User: The target is primosomal replication protein N from Neisseriaceae: MDIMLKHESWQKENGQKCLVSFEIPARILGKQAEEWQYRQDTMVEAEGFLAQRSKRFPRPILRIQNIKEYKG

The starting antibody Fv is: VH: EVQLVESGPALVKPTQTLTLTCSFSGFSLSDFDVSMSWIRQPPGKALEWLALIFGVGSEVYITYSSSLKTRLTISKDTSKSQVVLTMTNMDPVDTATYYCARDYNDLFEGIGYLELWGRGTLVTVSS VL: QPVLTQPPSASGTPGQRVTISCSGSSSLIGDNYISWYQQVPGTAPKLLIYGDSNRASGVPDRFSGSKSATSASLAISGLQSEDEADYYCAASDDNLDEAYVFGGGTKLTVL

The predicted pose of the binder on its target:
């Protein structure tokens, strides 16, 4: 199951606030894919590893090993 | 239902720019692992891949045939569900049937194939 | 430009098994995925095989694909008159400069 993860947060770097915003394609496999197939716009915590597979898409992808709803 | 239809001029004079439009329905270029390609076939000759376009999030990615890249431009118009190919400086050797096709290109596993083809449109370049 | 080489023609009689070959370098064939396309004269190509050996939806199981380091093969068992067509192999990988490299095609005649 392929999803787009969107991240936005305020971070501090050298005492200055900066907005961090990015999107990353991710793949969920197995039982978790079935559990998540109908969820949209849900805040999540995802664990996995970054990879780059394609020369034609020269940005990281995330291979998810674990994903759960973020409740605060 | 998924549909792909090519349109453009049947006749082009040498040196002119060819513009071809692929109108599609039944899917989105924002769908994962979905790309659009253009392929041509001169009469009685082999298939030749020309260009590929896909989207990931808000970004667009494009690849051109290395031998033709200086002559080719591919773009998409999401409001019209269209992909457009332009090819500059047409020559009689560019006479061919031009196909658009929907590719499956897996970002994670690297498998790619031309899943569904349009009917093609014949473009003749007369000297 | 990488090259995939196919025999220009092949033939068989109804009921026979025919094999169409597709040859190239190991960096083009062994390291990549191969797909096969059927083109009946006057029509657009149609996907038969993807990922070396997987049949596309609706393709009869008498079509099969296989691959080695420098060669790919399309096999057609139980040959039928409607199998008379041109057949193309193509190499594709996310690391190729070309998204697809086609073979020159093989014209299959059913005698």
């Amino acid at each position: 199951m392929d999803i787009m993860l969107k991240h936005e947060s305020w971070q501090k770097e050298n005492g200055q606030k900066c907005l961090v915003s990015f999107e990353i394609p991710a793949r969920i496999l197995g039982k978790q894919a079935e559990e998540w197939q109908y969820r949209q716009d849900t805040m999540v915590e995802a664990e996995g590893f970054l990879a780059q597979r394609s020369k034609r898409f020269p940005r990281p992808i995330l291979r998810i090993q674990n994903i759960k709803e973020y409740k605060g | 239902e998924v549909q792909l239809v090519e349109s453009g001029p049947a006749l082009v004079k040498p040196t002119q720019t060819l513009t071809l439009t692929c109108s599609f329905s039944g899917f989105s270029l924002s769908d994962f692992d979905v790309s659009m390609s253009w392929i041509r076939q001169p009469p009685g000759k082999a298939l030749e891949w020309l260009a590929l376009i896909f989207g990931v999030g808000s970004e667009v990615y494009i690849t051109y045939s290395s031998s033709l890249k200086t002559r080719l431009t591919i773009s998409k118009d999401t409001s019209k569900s269209q992909v457009v190919l332009t090819m500059t400086n047409m020559d009689p050797v560019d006479t061919a049937t031009y196909y658009c096709a929907r590719d499956y290109n897996d970002l994670f596993e690297g498998i790619g194939y031309l899943e569904l083809w349009g009917r093609g449109t014949l473009v003749t370049v007369s000297s | 430009q990488p090259v995939l080489t196919q025999p220009p023609s092949a033939s068989g009689t109804p009921g026979q098994r025919v094999t169409i070959s597709c040859s190239g370098s190991s960096s083009l064939i062994g390291d990549n995925y191969i797909s096969w396309y059927q083109q009946v004269p006057g029509t657009a190509p149609k996907l038969l095989i993807y990922g070396d050996s997987n049949r596309a939806s609706g393709v009869p199981d008498r079509f099969s694909g296989s691959k080695s380091a420098t060669s790919a093969s399309l096999a057609i068992s139980g040959l039928q008159s409607e199998d008379e067509a041109d057949y193309y192999c193509a190499a594709s990988d996310d690391n190729l400069d070309e998204a697809y490299v086609f073979g020159g095609g093989t014209k299959l005649t059913v005698l």

How does it sit?

Advisor: Numbering each chain sequentially, VH F32 and F108 cover the target's strands around P25. VH F54, V56, Y61 and L107 surround target F57, while acidic residues on both antibody chains pair with target R27, K55, R59 and R63. All structures and binding changes here are computed predictions, not observations.

User: What about VH S58→G + F108→W + G110→D?

Advisor: VH F108 lies against target D2, P25, A26, R27, I61 and R63; VH S58 and G110 graze target E23 and R53, respectively. Computed binding goes down sharply. No reliable pose emerges, but tryptophan may be too bulky here.

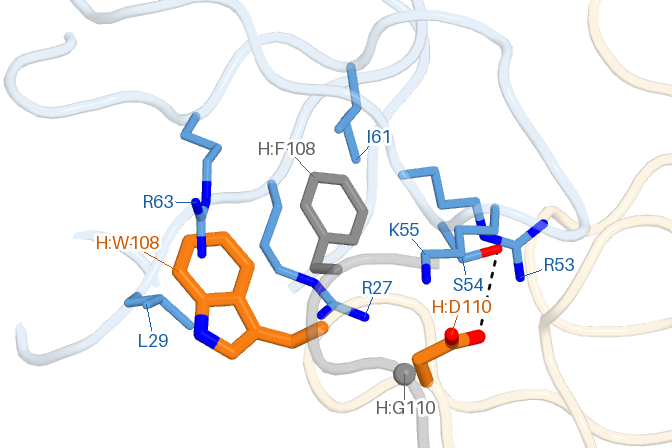
VH F108→W + G110→D near target R27, R53 and R63, with old side chains gray, new ones orange and target residues blue. The close-ups each come from a single predicted structure, whose polar contacts are dashed; the description keeps to bonds found in a majority of the models.

User: And VL D94→R + A99→E?

Advisor: VL D94 contacts target R53, S54 and K55, and VL A99 rests on target R56. The pair is predicted to diminish binding. Its placement is uncertain, though this basic loop plausibly repels arginine.

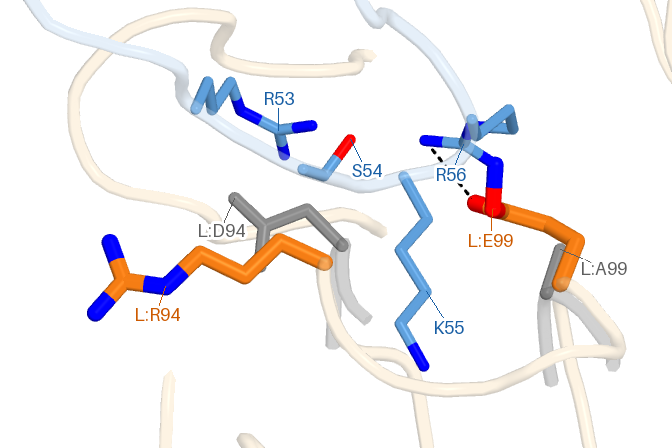
VL D94→R + A99→E beside target R53 through R56.

User: How does VH E59→Q + D106→E + E109→W fare?

Advisor: The original acids form salt bridges with target R59, R27 and R63, respectively. The calculation strongly disfavors this trial. It finds no dependable pose, perhaps because two complementary charges disappear.

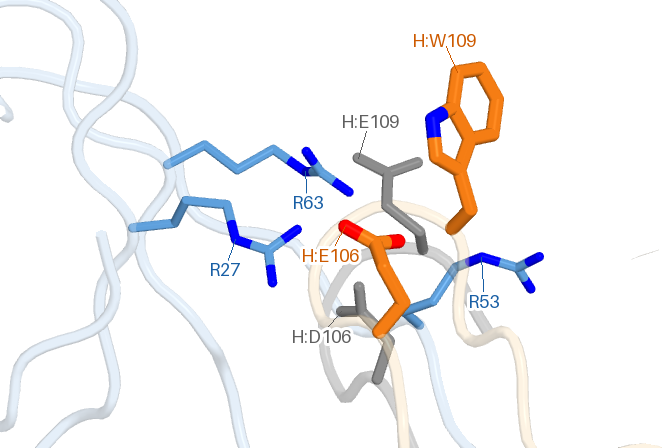
VH D106→E + E109→W, overlaid on the earlier pose, near target R27, R53 and R63.

User: What happens with VL D93→G + D94→N?

Advisor: These aspartates use their backbones to hydrogen-bond target R56 and K55, respectively. Computed binding holds about level, and the parent sequence stays. Both bonds survive, probably because they need no particular side chain.

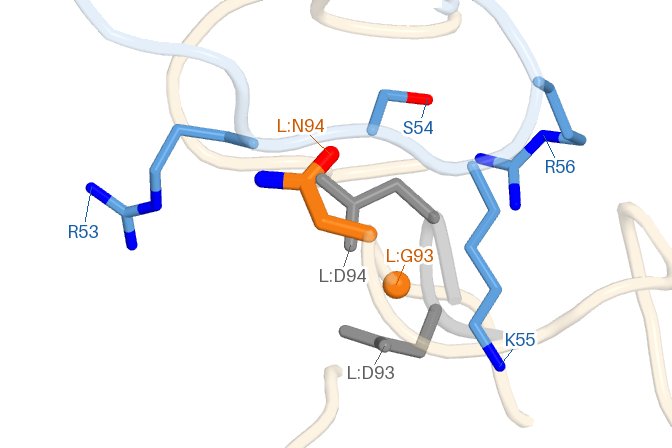
VL D93→G + D94→N alongside target R53 through R56.

User: And VH Y104→A + VL N95→L + VL L96→D?

Advisor: VH Y104 brushes target R27, while the VL pair skims target R53 through R56. This is expected to be a much weaker binder. No convincing pose results, and those light contacts don't explain the loss.

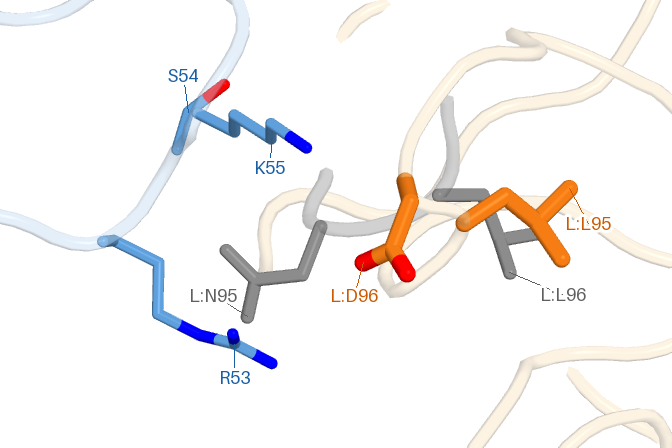
VL N95→L + L96→D, overlaid on the earlier pose, near target R53, S54 and K55.

User: What about VH F54→L + VL D94→N?

Advisor: VH F54, in CDR-H2, presses against target R56 and F57; VL D94 meets target R53 through K55. Computed binding goes up, making this the parent sequence. VH L54 keeps target R56, VL N94 loosens, and VH Y61 and L107 gain target R59 and P25, respectively. The smaller leucine may let its neighbors settle, though neither swap is isolated.

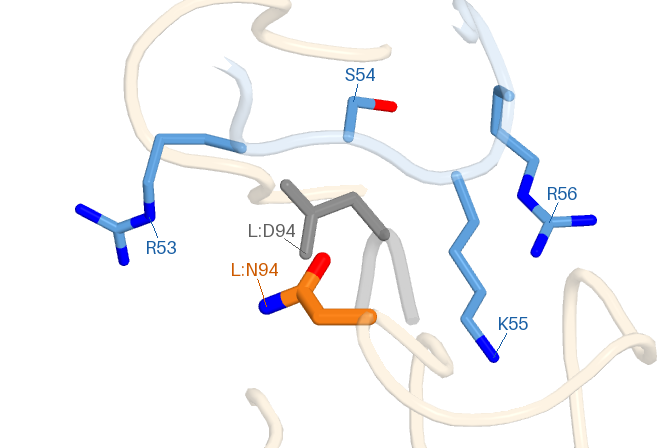
VL D94→N beside target R53 through R56.

User: How about VH D33→Y + VL A99→P?

Advisor: VH D33 sits near the similarly charged target D2, and VL A99 touches target R56. The calculation disfavors the pair. VH Y33 hydrogen-bonds target D2 and R27, and the proline retains target R56, but VH L54 loses that arginine, possibly outweighing the gains.

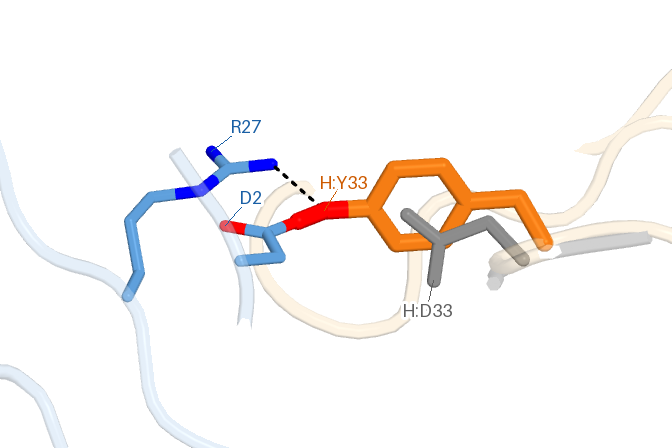
VH D33→Y with target D2 and R27.

User: And VH S58→K + VH L107→G + VL D97→V?

Advisor: VH S58 grazes target E23, VH L107 covers target P25 and F57, and VL D97 makes a backbone hydrogen bond to target R56. Computed binding goes down steeply. The pose is unresolved; glycine may leave a hole in the hydrophobic packing.

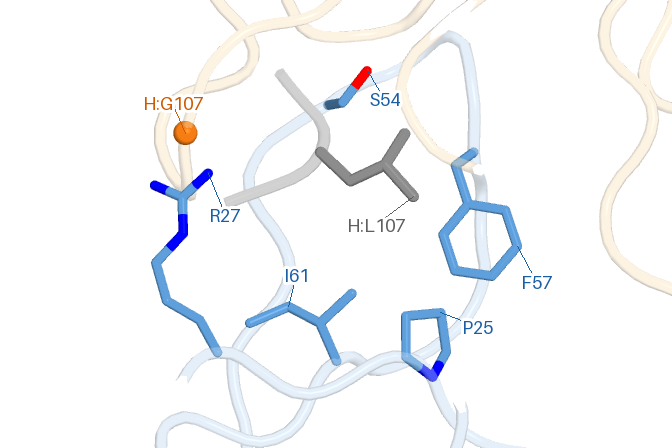
VH L107→G, overlaid on the earlier pose, near target P25 and F57.

User: What does VH D33→T + VH L114→I + VL D93→G do?

Advisor: VH D33 neighbors target D2, VH L114 has no lasting contact, and VL D93 now salt-bridges target R56. The combination is predicted to diminish binding. Neither new VH residue engages the target, and the glycine only brushes it. Losing that bridge, absent when glycine was tolerated earlier, may explain the drop.

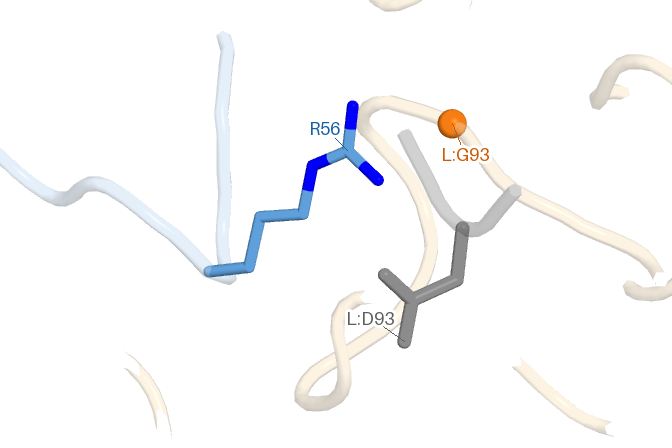
VL D93→G near target R56, with the old binder overlaid on the new pose.

User: What about VH F32→Y + VH E109→S + VL A99→D?

Advisor: VH F32 lies on target D2, I3 and P25, VH E109 bridges target R27 and R63, and VL A99 meets target R56. A far weaker binder is expected. No trustworthy pose appears; removing the glutamate or burying a hydroxyl could be responsible.

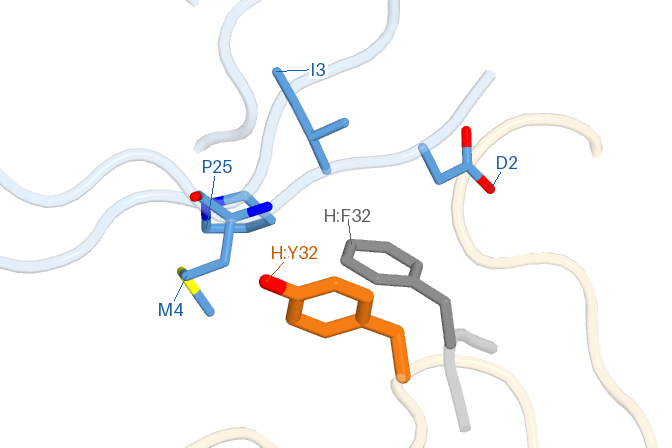
VH F32→Y among target D2, I3, M4 and P25.

User: And VH D33→S + V56→I + G57→D?

Advisor: In order, the old residues sit near target D2, against F57, and lightly on M4 and E23. The calculation heavily disfavors this trial. Its geometry is uncertain, but the new aspartate might repel target E23.

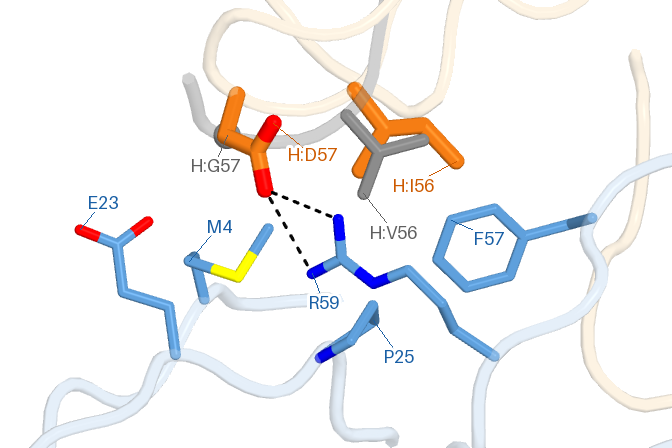
VH V56→I + G57→D near target M4, E23 and F57.

User: How does VH D33→E + Y61→I + E109→T fare?

Advisor: VH D33 faces target D2, VH Y61 spans target F57, P58 and R59, and VH E109 pairs with target R27 and R63. Computed binding goes down. The glutamate preserves the charge mismatch, isoleucine reaches only target F57, and threonine loses both bridges. Reduced coverage and charge pairing probably contribute.

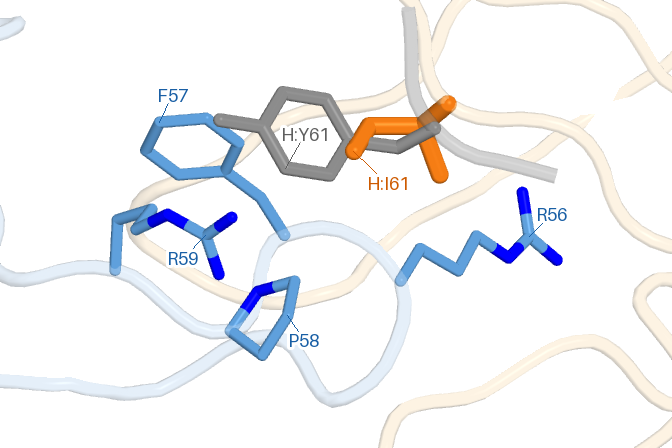
VH Y61→I beside target R56 through R59.

User: What about VH D33→T + G55→Q + G112→S?

Advisor: VH D33 is still near target D2; neither glycine makes a lasting contact. The trio is predicted to boost binding greatly and becomes the parent sequence. VH T33 grazes target D2, VH S112 grazes target R56, and VH Q55 has no steady partner. VH L52, L54 and V56 gain packing against target R56, F57 and P25, respectively. Relieved repulsion and stiffer loops may both help, but the same threonine appeared in a losing trial, so it cannot take sole credit.

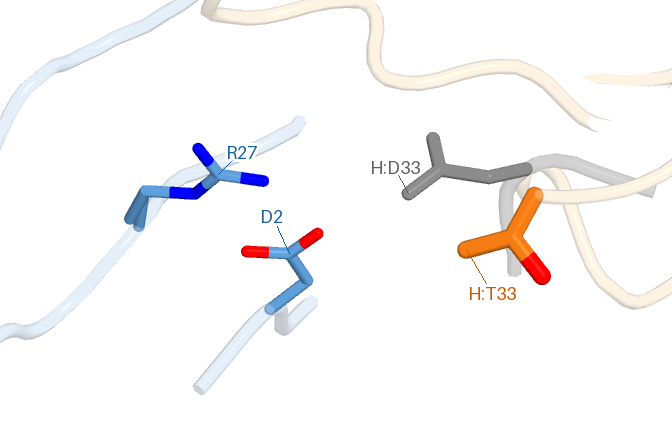
VH D33→T with target D2 and R27.

User: And VH N105→L + VH F108→I + VL D93→P?

Advisor: VH N105 hydrogen-bonds target R56, VL D93 salt-bridges it, and VH F108 spans the strands. Computed binding goes down markedly. Leucine disengages, proline keeps just a backbone bond, and isoleucine touches only target R27, I61 and R63. VH D103 also loses target R56, suggesting a disrupted polar network alongside thinner packing.

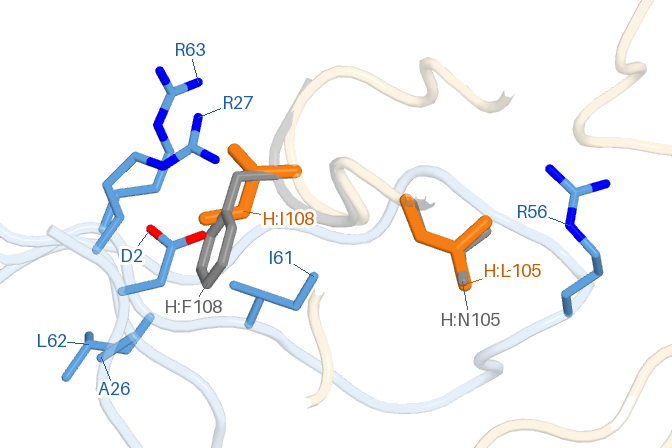
VH N105→L + F108→I near target R27, R56, I61 and R63.

User: What happens with VH L114→I + VL L96→P?

Advisor: VH L114 has no steady contact, and VL L96 skims target K55. Computed binding is essentially unchanged, so the parent sequence stays. Neither new residue engages the target. Their peripheral placement may explain the tolerance, although VH D103 and VL D93 lose some bonds.

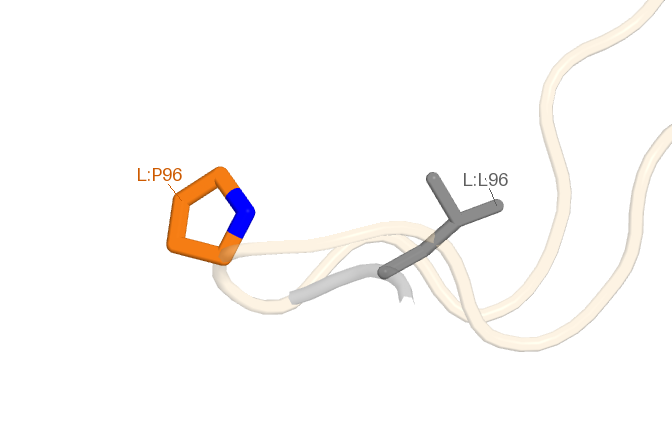
VL L96→P, with the old binder overlaid on the new pose and no target residue close enough to draw.

User: Which design is best overall?

Advisor: The calculation strongly favors VH D33→T + F54→L + G55→Q + G112→S with VL D94→N over the start, with moderate confidence in its interface. Its sequence is: VH: EVQLVESGPALVKPTQTLTLTCSFSGFSLSDFTVSMSWIRQPPGKALEWLALILQVGSEVYITYSSSLKTRLTISKDTSKSQVVLTMTNMDPVDTATYYCARDYNDLFEGISYLELWGRGTLVTVSS VL: QPVLTQPPSASGTPGQRVTISCSGSSSLIGDNYISWYQQVPGTAPKLLIYGDSNRASGVPDRFSGSKSATSASLAISGLQSEDEADYYCAASDNNLDEAYVFGGGTKLTVL

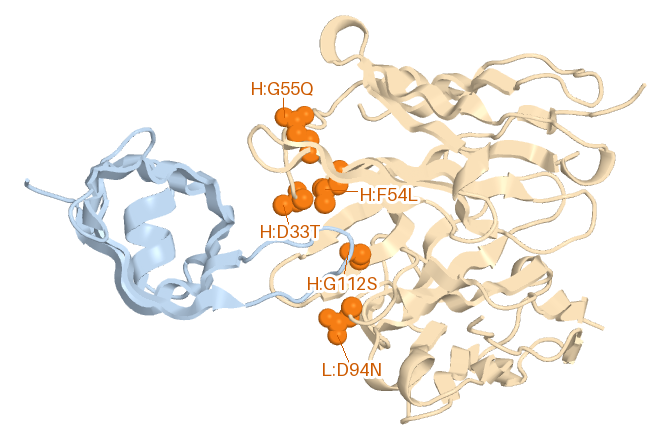
The final complex, with target pale blue, binder pale orange and changed side chains as orange spheres.

User: What does this target want from a binder?

Advisor: The predictions favor hydrophobic packing bordered by acids. That means phenylalanines at VH 32 and 108 on the strands, with VH Y61 and aliphatic VH L54, V56 and L107 around target F57. Acids at VH 106, VH 109 and VL 97 meet target R27, R63 and K55, while VH D103, VH N105 and VL D93 hold target R56. Small, neutral VH T33 appears to suit target D2 when accompanied by VH Q55 and S112.

Because swaps came in groups, individual preferences remain inferences. The predictions argue against resizing the retained aromatics, stripping salt bridges, or placing like charges beside target E23 or the basic loop.